The target is a DUF1488 domain-containing protein from Pandoraea, or possibly one domain of it: MQIEFPDHRPVFNYEDLTIEFAVVVNGRPIDCAVSAEALEDHFGAHSARADDLLHAFEHGRTDIEALTKQYLSMGLSGPVLLRSGHFRWVREAKRQEARR

The starting binder is a 122-residue nanobody (VHH): EVQLVESGGGLVQAGGSLRLFCAASGFTFSNYEMAWLRQAPGKRREWVAMITIGGRTYYADSVKDRFTISRDNAKNTVSLQMNSLKPEDTAIYFCAARRDSPFVTGLWDRHWGQGTQVTVSS

Co-folded model of the target and the binder:
Amino acid sequence: MQIEFPDHRPVFNYEDLTIEFAVVVNGRPIDCAVSAEALEDHFGAHSARADDLLHAFEHGRTDIEALTKQYLSMGLSGPVLLRSGHFRWVREAKRQEARR
Amino acid sequence: EVQLVESGGGLVQAGGSLRLFCAASGFTFSNYEMAWLRQAPGKRREWVAMITIGGRTYYADSVKDRFTISRDNAKNTVSLQMNSLKPEDTAIYFCAARRDSPFVTGLWDRHWGQGTQVTVSS
Repeated sequence: MQIEFPDHRPVFNYEDLTIEFAVVVNGRPIDCAVSAEALEDHFGAHSARADDLLHAFEHGRTDIEALTKQYLSMGLSGPVLLRSGHFRWVREAKRQEARR
Repeated sequence: EVQLVESGGGLVQAGGSLRLFCAASGFTFSNYEMAWLRQAPGKRREWVAMITIGGRTYYADSVKDRFTISRDNAKNTVSLQMNSLKPEDTAIYFCAARRDSPFVTGLWDRHWGQGTQVTVSS
């Protein structure tokens, strides 16, 4: 399975209150987004304003893409919307791994 | 069958108030985040306010401090209190529902109402 993250600008979705970002799986684009709540909770967004969300996305981009790759590698296909709870699991797992 | 039915729209003078209501049926209402969106003539449909299953609220900058979204899980309703209305608030207002689960990735599950017209005269 080949998962790529093109270096395209993320896009604020005015209908969904999400930041959309580019993902390509085996040469096919997959719709991926992260919620404003997740960006506020985990990546330092000061508000749900587009500028704040885009800034928080770029700051957390590596972690967001890593989680996306992890879920897609587990066989998830089709649209992916990452929410605050998805990052709480990752953060908790990293904490427990660091203690070992 | 999922249904969202908006009501409460109408004609109001600038500075006035309206309260929109959305009645929902056909799904487990408490498991869905709810939103109000609007579409002015010639413009894209944009979110206005959103409320999560936990009650956290979000507002577009253009309506912040003037609009209040709330939900009543017992009645399966969401409402939008709109105060200090301006001519630029003139639009068709839509209620929308999206499944809010922090532990599920994958398909977006979004439902829309038919909309209710709000017209604010200057």

Residues are numbered sequentially along each chain, not by an antibody scheme. All structures and outcomes here come from computational prediction and assessment of the interface, and none has been measured.

The site has three parts. An acidic loop of the target, carrying Tyr14, Glu15 and Asp16, meets the nanobody's framework and its CDR3 residues Arg98 and Arg110. A target helix with Glu37, Glu40 and Asp41 faces Arg56 and Tyr58 of CDR2. A more hydrophobic patch, formed by target Tyr71, Leu76, Pro79 and Leu81 and bordered by Arg83 and His86, lies against CDR3.

Each step mutates the baseline, meaning the best design so far. Mutations are always in the binder.

## Step 1: R56M+Y58Q+S101H

R56M+Y58Q+S101H is a far poorer predicted binder than the start, which remains the baseline. In CDR2, Arg56 forms salt bridges with target Glu37, Glu40 and Asp41, while Tyr58 lies against target Leu17, Glu37, Glu40 and Ala48 and hydrogen-bonds to Glu40. Ser101 in CDR3 only grazes the target.

The variant cannot be placed reliably on the target, so its contacts are unknown. Losing both a positive charge and an aromatic ring beside the acidic helix is a plausible cause.

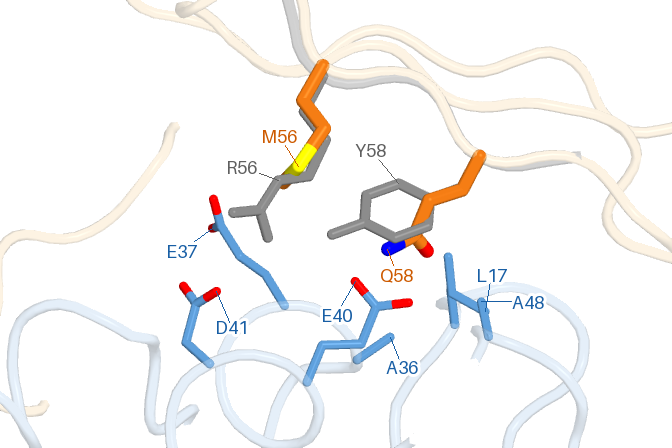
Y58Q and R56M laid onto the baseline's pose near target Leu17, Glu37, Glu40 and Asp41, with old side chains gray, new ones orange and target residues blue. In every panel, a dashed line is a polar contact in that particular model; the text goes by what most predictions agree on, which may be fewer bonds.

## Step 2: V104Y+W108R

With V104Y+W108R, both in CDR3, predicted binding is improved, and the pair enters the baseline. Trp108 rests on target Ala33, Pro79 and Leu81, whereas Arg108 forms a salt bridge with target Glu20. Val104 brushes target Leu81, and Tyr104 finds no lasting partner.

Elsewhere, binder Leu107 gains contact with target Asp31, and binder Arg110 hydrogen-bonds to the backbone of target Glu15. The benefit may come from the new charge pair or from this wider adjustment of the loop.

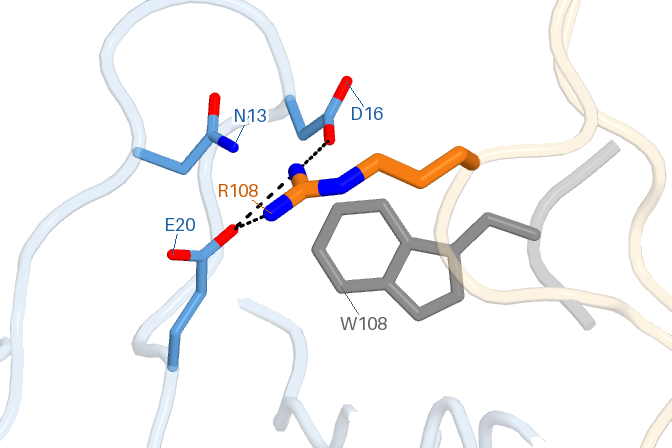
W108R with target Asn13, Asp16 and Glu20, the old binder laid onto the new pose.

## Step 3: T52N+P102H

T52N+P102H is predicted to be harmful and is set aside. Locally, both mutations add something. In CDR2, Asn52 hydrogen-bonds to target Glu37, which Thr52 hardly reaches. In CDR3, His102 keeps proline's backbone hydrogen bond to target His86 and also meets target Trp89.

The cost appears to fall elsewhere. Binder Arg56 stops packing against target Glu37, binder Tyr58 leaves target Ala48, and binder Arg110 loses its bond to target Glu15. New contacts have to be weighed against those they disturb.

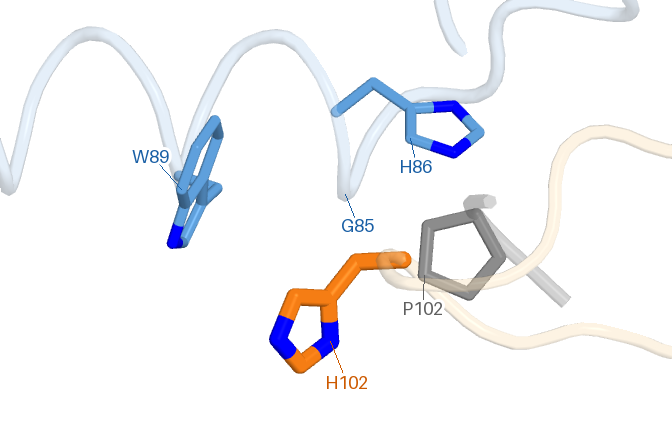
P102H beside target Gly85, His86 and Trp89.

## Step 4: N31I+Y104V

The N31I+Y104V variant is predicted to bind more weakly, so the baseline stands. Position 31 in CDR1 makes no consistent contact as either residue. Returning position 104 to valine replaces an unengaged tyrosine with a faint touch on target Pro79. The contacts do not explain this result.

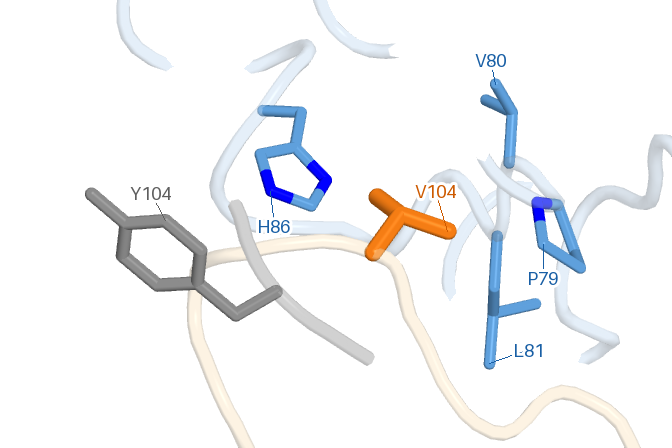
Y104V near target Pro79, Val80, Leu81 and His86.

## Step 5: T52L+D100E+R108L

The modelled interface improves with T52L+D100E+R108L, and all three are carried forward. Leu52 sits against target Glu37, where threonine makes only glancing contact; even a glutamate offers methylene groups to a nonpolar neighbour. In CDR3, Glu100 stays against target Arg83 but lacks the salt bridge that Asp100 makes. Leu108 exchanges arginine's salt bridge with target Glu20 for contact with target Pro79, and binder Arg110 loses its bond to target Glu15.

Added nonpolar packing seems to outweigh the lost polar contacts, though no single mutation can be credited.

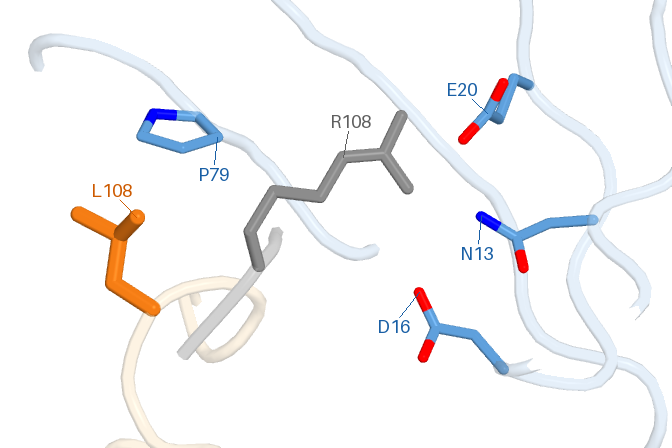
R108L with target Asn13, Asp16, Glu20 and Pro79.

## Step 6: R56N+Y58R+E100Y

Predicted binding is greatly reduced by R56N+Y58R+E100Y, and none is kept. In the baseline, Arg56 pairs with target Asp41, Tyr58 spans target Leu17 and the acidic helix, and Glu100 leans on target Arg83. The variant has no dependable binding geometry.

An arginine at 58 might seem suited to an acidic helix, but it probably cannot reproduce the fit of tyrosine's ring and hydroxyl. The other two mutations may contribute as well.

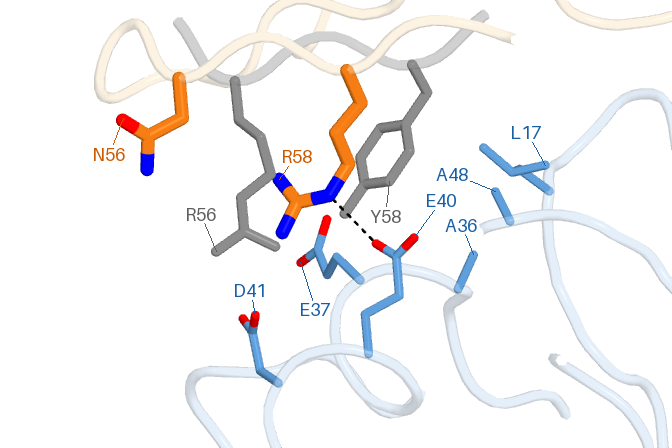
Y58R and R56N facing target Leu17, Glu37, Glu40, Asp41 and Ala48.

## Step 7: Y58V+F103H

Y58V+F103H gives a much poorer predicted binder and is dropped. Again the prediction fails to settle on a complex, this time with binder Arg56 intact. Phe103 in CDR3 has no stable contact in this baseline, so suspicion falls mainly on the loss of Tyr58. Valine is much shorter and has no hydroxyl to offer target Glu40.

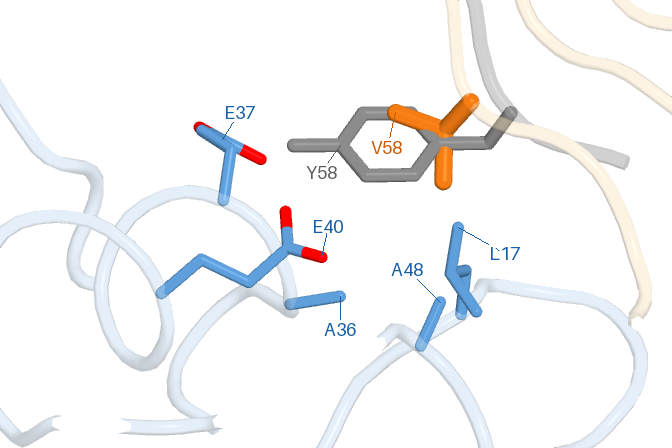
Y58V among target Leu17, Ala36, Glu37, Glu40 and Ala48.

## Step 8: L52W+L107K

With L52W+L107K the modelled interface deteriorates sharply, leaving the baseline as it is. Trp52 keeps leucine's contact with target Glu37 and adds a hydrogen bond to it. In CDR3, however, Leu107 covers target Pro79 and Leu81, while Lys107 holds on to nothing.

Putting a charge beside that hydrophobic surface is the likelier problem, although tryptophan's bulk may also matter. A new salt bridge from binder Arg98 to target Asp16 and new packing by binder Phe103 and Tyr104 do not compensate.

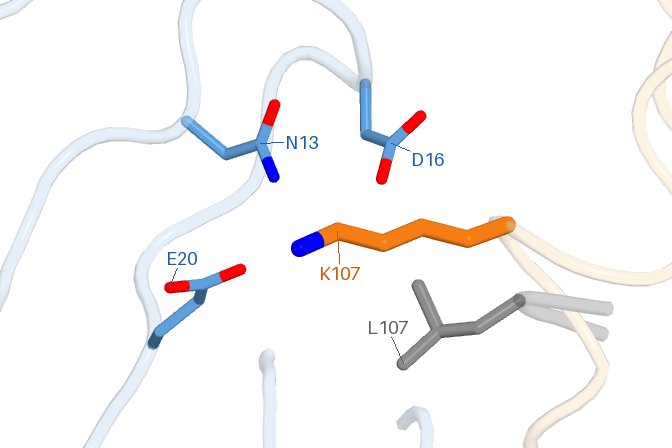
L107K with target Asn13, Asp16 and Glu20, the old binder laid onto the new pose.

## Step 9: L52T+R98I+L108Y

L52T+R98I+L108Y is predicted to bind far more weakly and is not retained. In the baseline, Leu52 contacts target Glu37 and Leu108 contacts target Pro79. Arg98 hydrogen-bonds to the backbone of target Asp16 and lies along target Leu81. No trustworthy arrangement emerges for the variant.

The start forms a modelled complex with Thr52 and an aromatic residue at 108, which points toward R98I. Isoleucine has neither arginine's reach nor its side-chain hydrogen-bond donors.

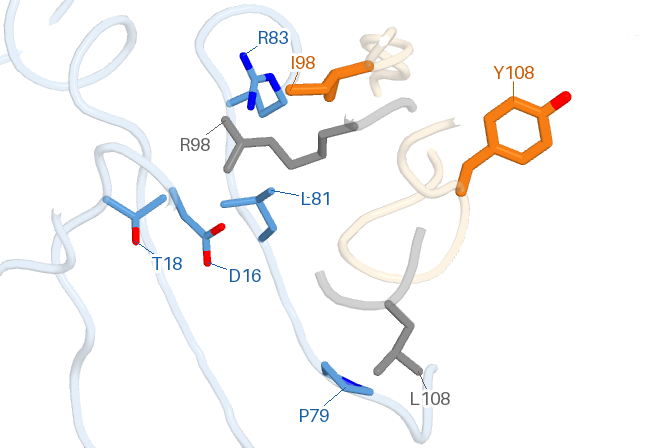
R98I and L108Y near target Asp16, Thr18, Pro79, Leu81 and Arg83.

## Step 10: R56H

On its own, R56H reduces predicted binding, so arginine stays. The salt bridge with target Asp41 disappears, and His56 only skims target Glu40. Histidine is shorter and mostly uncharged at neutral pH, which suggests that the acidic helix prefers a long, positive side chain here.

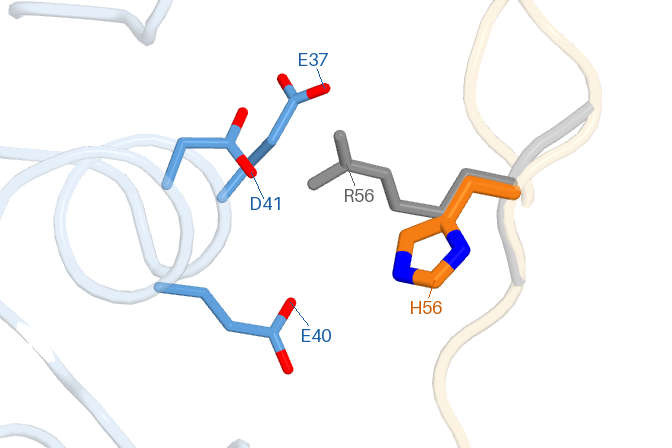
R56H opposite target Glu37, Glu40 and Asp41.

## Step 11: R98S

R98S is predicted to be very harmful and is discarded. Without Arg98's contacts to target Asp16 and Leu81, the binder can no longer be positioned with confidence.

Arg98 sits close to the like charge of target Arg83, so removing it could look attractive. Its ability to span a polar loop and a hydrophobic strand apparently matters much more than any repulsion.

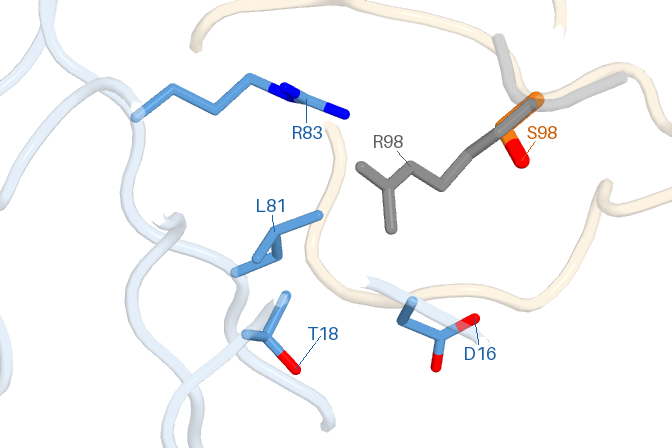
R98S with target Asp16, Thr18, Leu81 and Arg83.

## Step 12: Y104P

Y104P is predicted to bind much more tightly and becomes the baseline. Tyr104 makes only marginal contact with target Leu81 and His86. Pro104 nestles among target Tyr71, Leu76, Leu82 and His86, and its backbone hydrogen-bonds to that of target Leu81. The backbones of binder Ser101 and Phe103 gain hydrogen bonds to target His86, and binder Arg98 gains a salt bridge with target Asp16.

Proline's compact ring restricts the backbone, so it probably both fits the hydrophobic patch and holds CDR3 in a suitable shape. Although it lacks an amide hydrogen, its carbonyl can still accept a hydrogen bond.

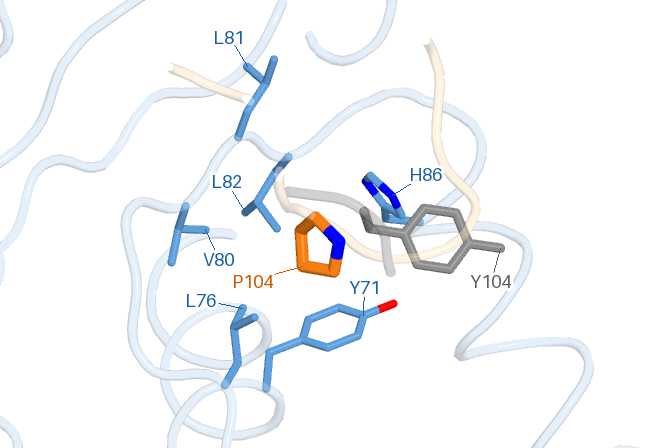
Y104P among target Tyr71, Leu76, Leu81, Leu82 and His86.

## Step 13: E100D

Predicted binding is essentially unchanged by E100D, and the baseline keeps glutamate. Both residues rest against target Arg83, and aspartate restores the salt bridge to it. Binder Arg45 gains packing with target Glu15, while binder Phe103 loses its backbone bond to target His86. These changes may cancel, or the salt bridge may simply be worth little.

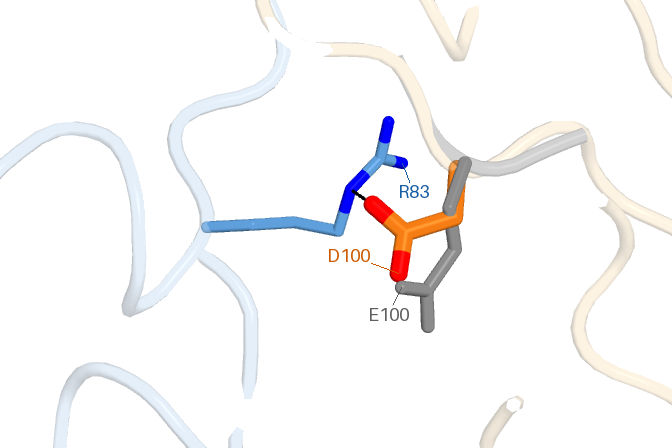
E100D beside target Arg83.

## Step 14: R56A+F103W

R56A+F103W makes a poorer predicted binder and is left behind. Trp103 reaches target Tyr71, Met74 and Leu76 but lacks Phe103's backbone bond to target His86. Ala56 gives up arginine's salt bridges, here with target Glu40 and Asp41, and makes nothing in their place.

Given the result for R56H, the lost charge probably contributes. The effect of Trp103 alone remains unknown.

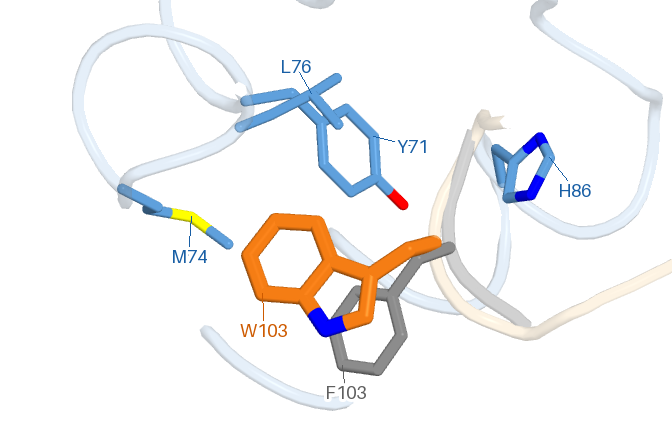
F103W with target Tyr71, Met74, Leu76 and His86.

## Step 15: E33Q+P102N+L108M

E33Q+P102N+L108M is predicted to be harmless but no real help, so the baseline is retained. In CDR1, Glu33 forms a salt bridge with target Arg83 but also lies near the like charge of target Glu37; Gln33 removes attraction and repulsion together. Asn102 preserves the backbone bond to target His86, which needs no particular side chain. Met108 keeps the contact with target Pro79 and extends to target Asp31, while binder Arg98 gains packing with target Asp16.

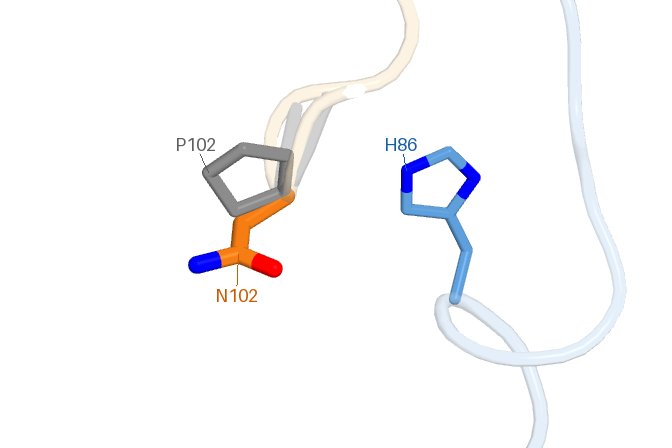
P102N next to target His86.

## Step 16: R98W+P104Q+R110K

The modelled interface deteriorates severely with R98W+P104Q+R110K, and the baseline holds. Trp98 loses arginine's contacts with target Asp16 and Leu81 and scarcely meets target Arg83. Gln104 leaves proline's hydrophobic seat and only brushes target Ser77 and Gly78. Lys110 keeps the salt bridge with target Asp16 but not the bond to target Glu15.

Binder Ser101 and Phe103 also lose their bonds to target His86, despite some new packing by binder Thr105 and Leu108. The earlier single mutations suggest that positions 98 and 104 account for much of the loss.

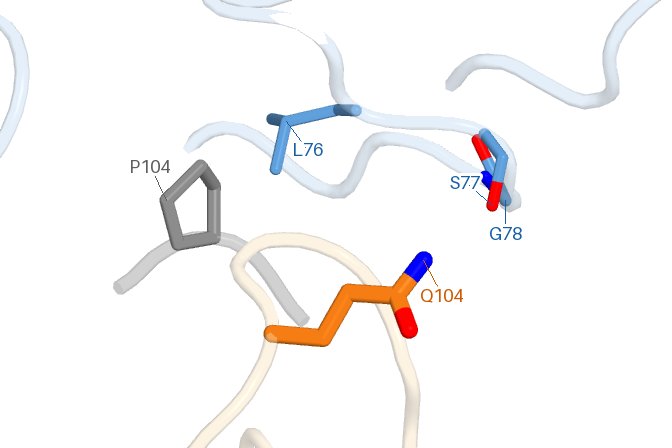
P104Q near target Leu76, Ser77 and Gly78, the old binder laid onto the new pose.

## What the predictions favor

The best design overall is the baseline from step 12. It differs from the start by T52L+D100E+V104P+W108L and is a far better predicted binder, with a confidently modelled interface.

Its sequence is: EVQLVESGGGLVQAGGSLRLFCAASGFTFSNYEMAWLRQAPGKRREWVAMILIGGRTYYADSVKDRFTISRDNAKNTVSLQMNSLKPEDTAIYFCAARRESPFPTGLLDRHWGQGTQVTVSS

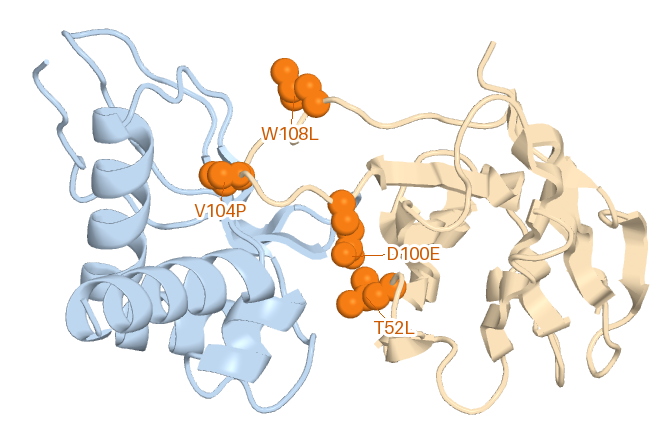
The whole final complex, with the target pale blue, the binder pale orange and the side chains that differ from the start as orange spheres.

At the target's hydrophobic patch, the predictions favor compact nonpolar side chains and a CDR3 backbone able to hydrogen-bond to target Leu81 and His86. Binder Pro104 has the clearest support, and Leu107 appears important too. Binder positions 100 and 108 are more tolerant, accepting either acidic residue at 100 and leucine or methionine at 108.

At the acidic helix, they favor a long, positive side chain at binder position 56 and tyrosine at 58, with leucine a reasonable choice at 52. Every variant lacking Tyr58 is a far poorer predicted binder, although each carries other mutations too. At the acidic loop, they favor binder Arg98 reaching from target Asp16 to Leu81. Binder Arg110 and framework residues such as Arg45 and Trp47 also engage that loop, but their individual importance is untested.

The changes to avoid are replacing binder Arg98, Tyr58 or Pro104, removing the charge at 56, and probably introducing one at 107. An extra hydrogen bond or salt bridge is not expected to help if it costs contacts elsewhere.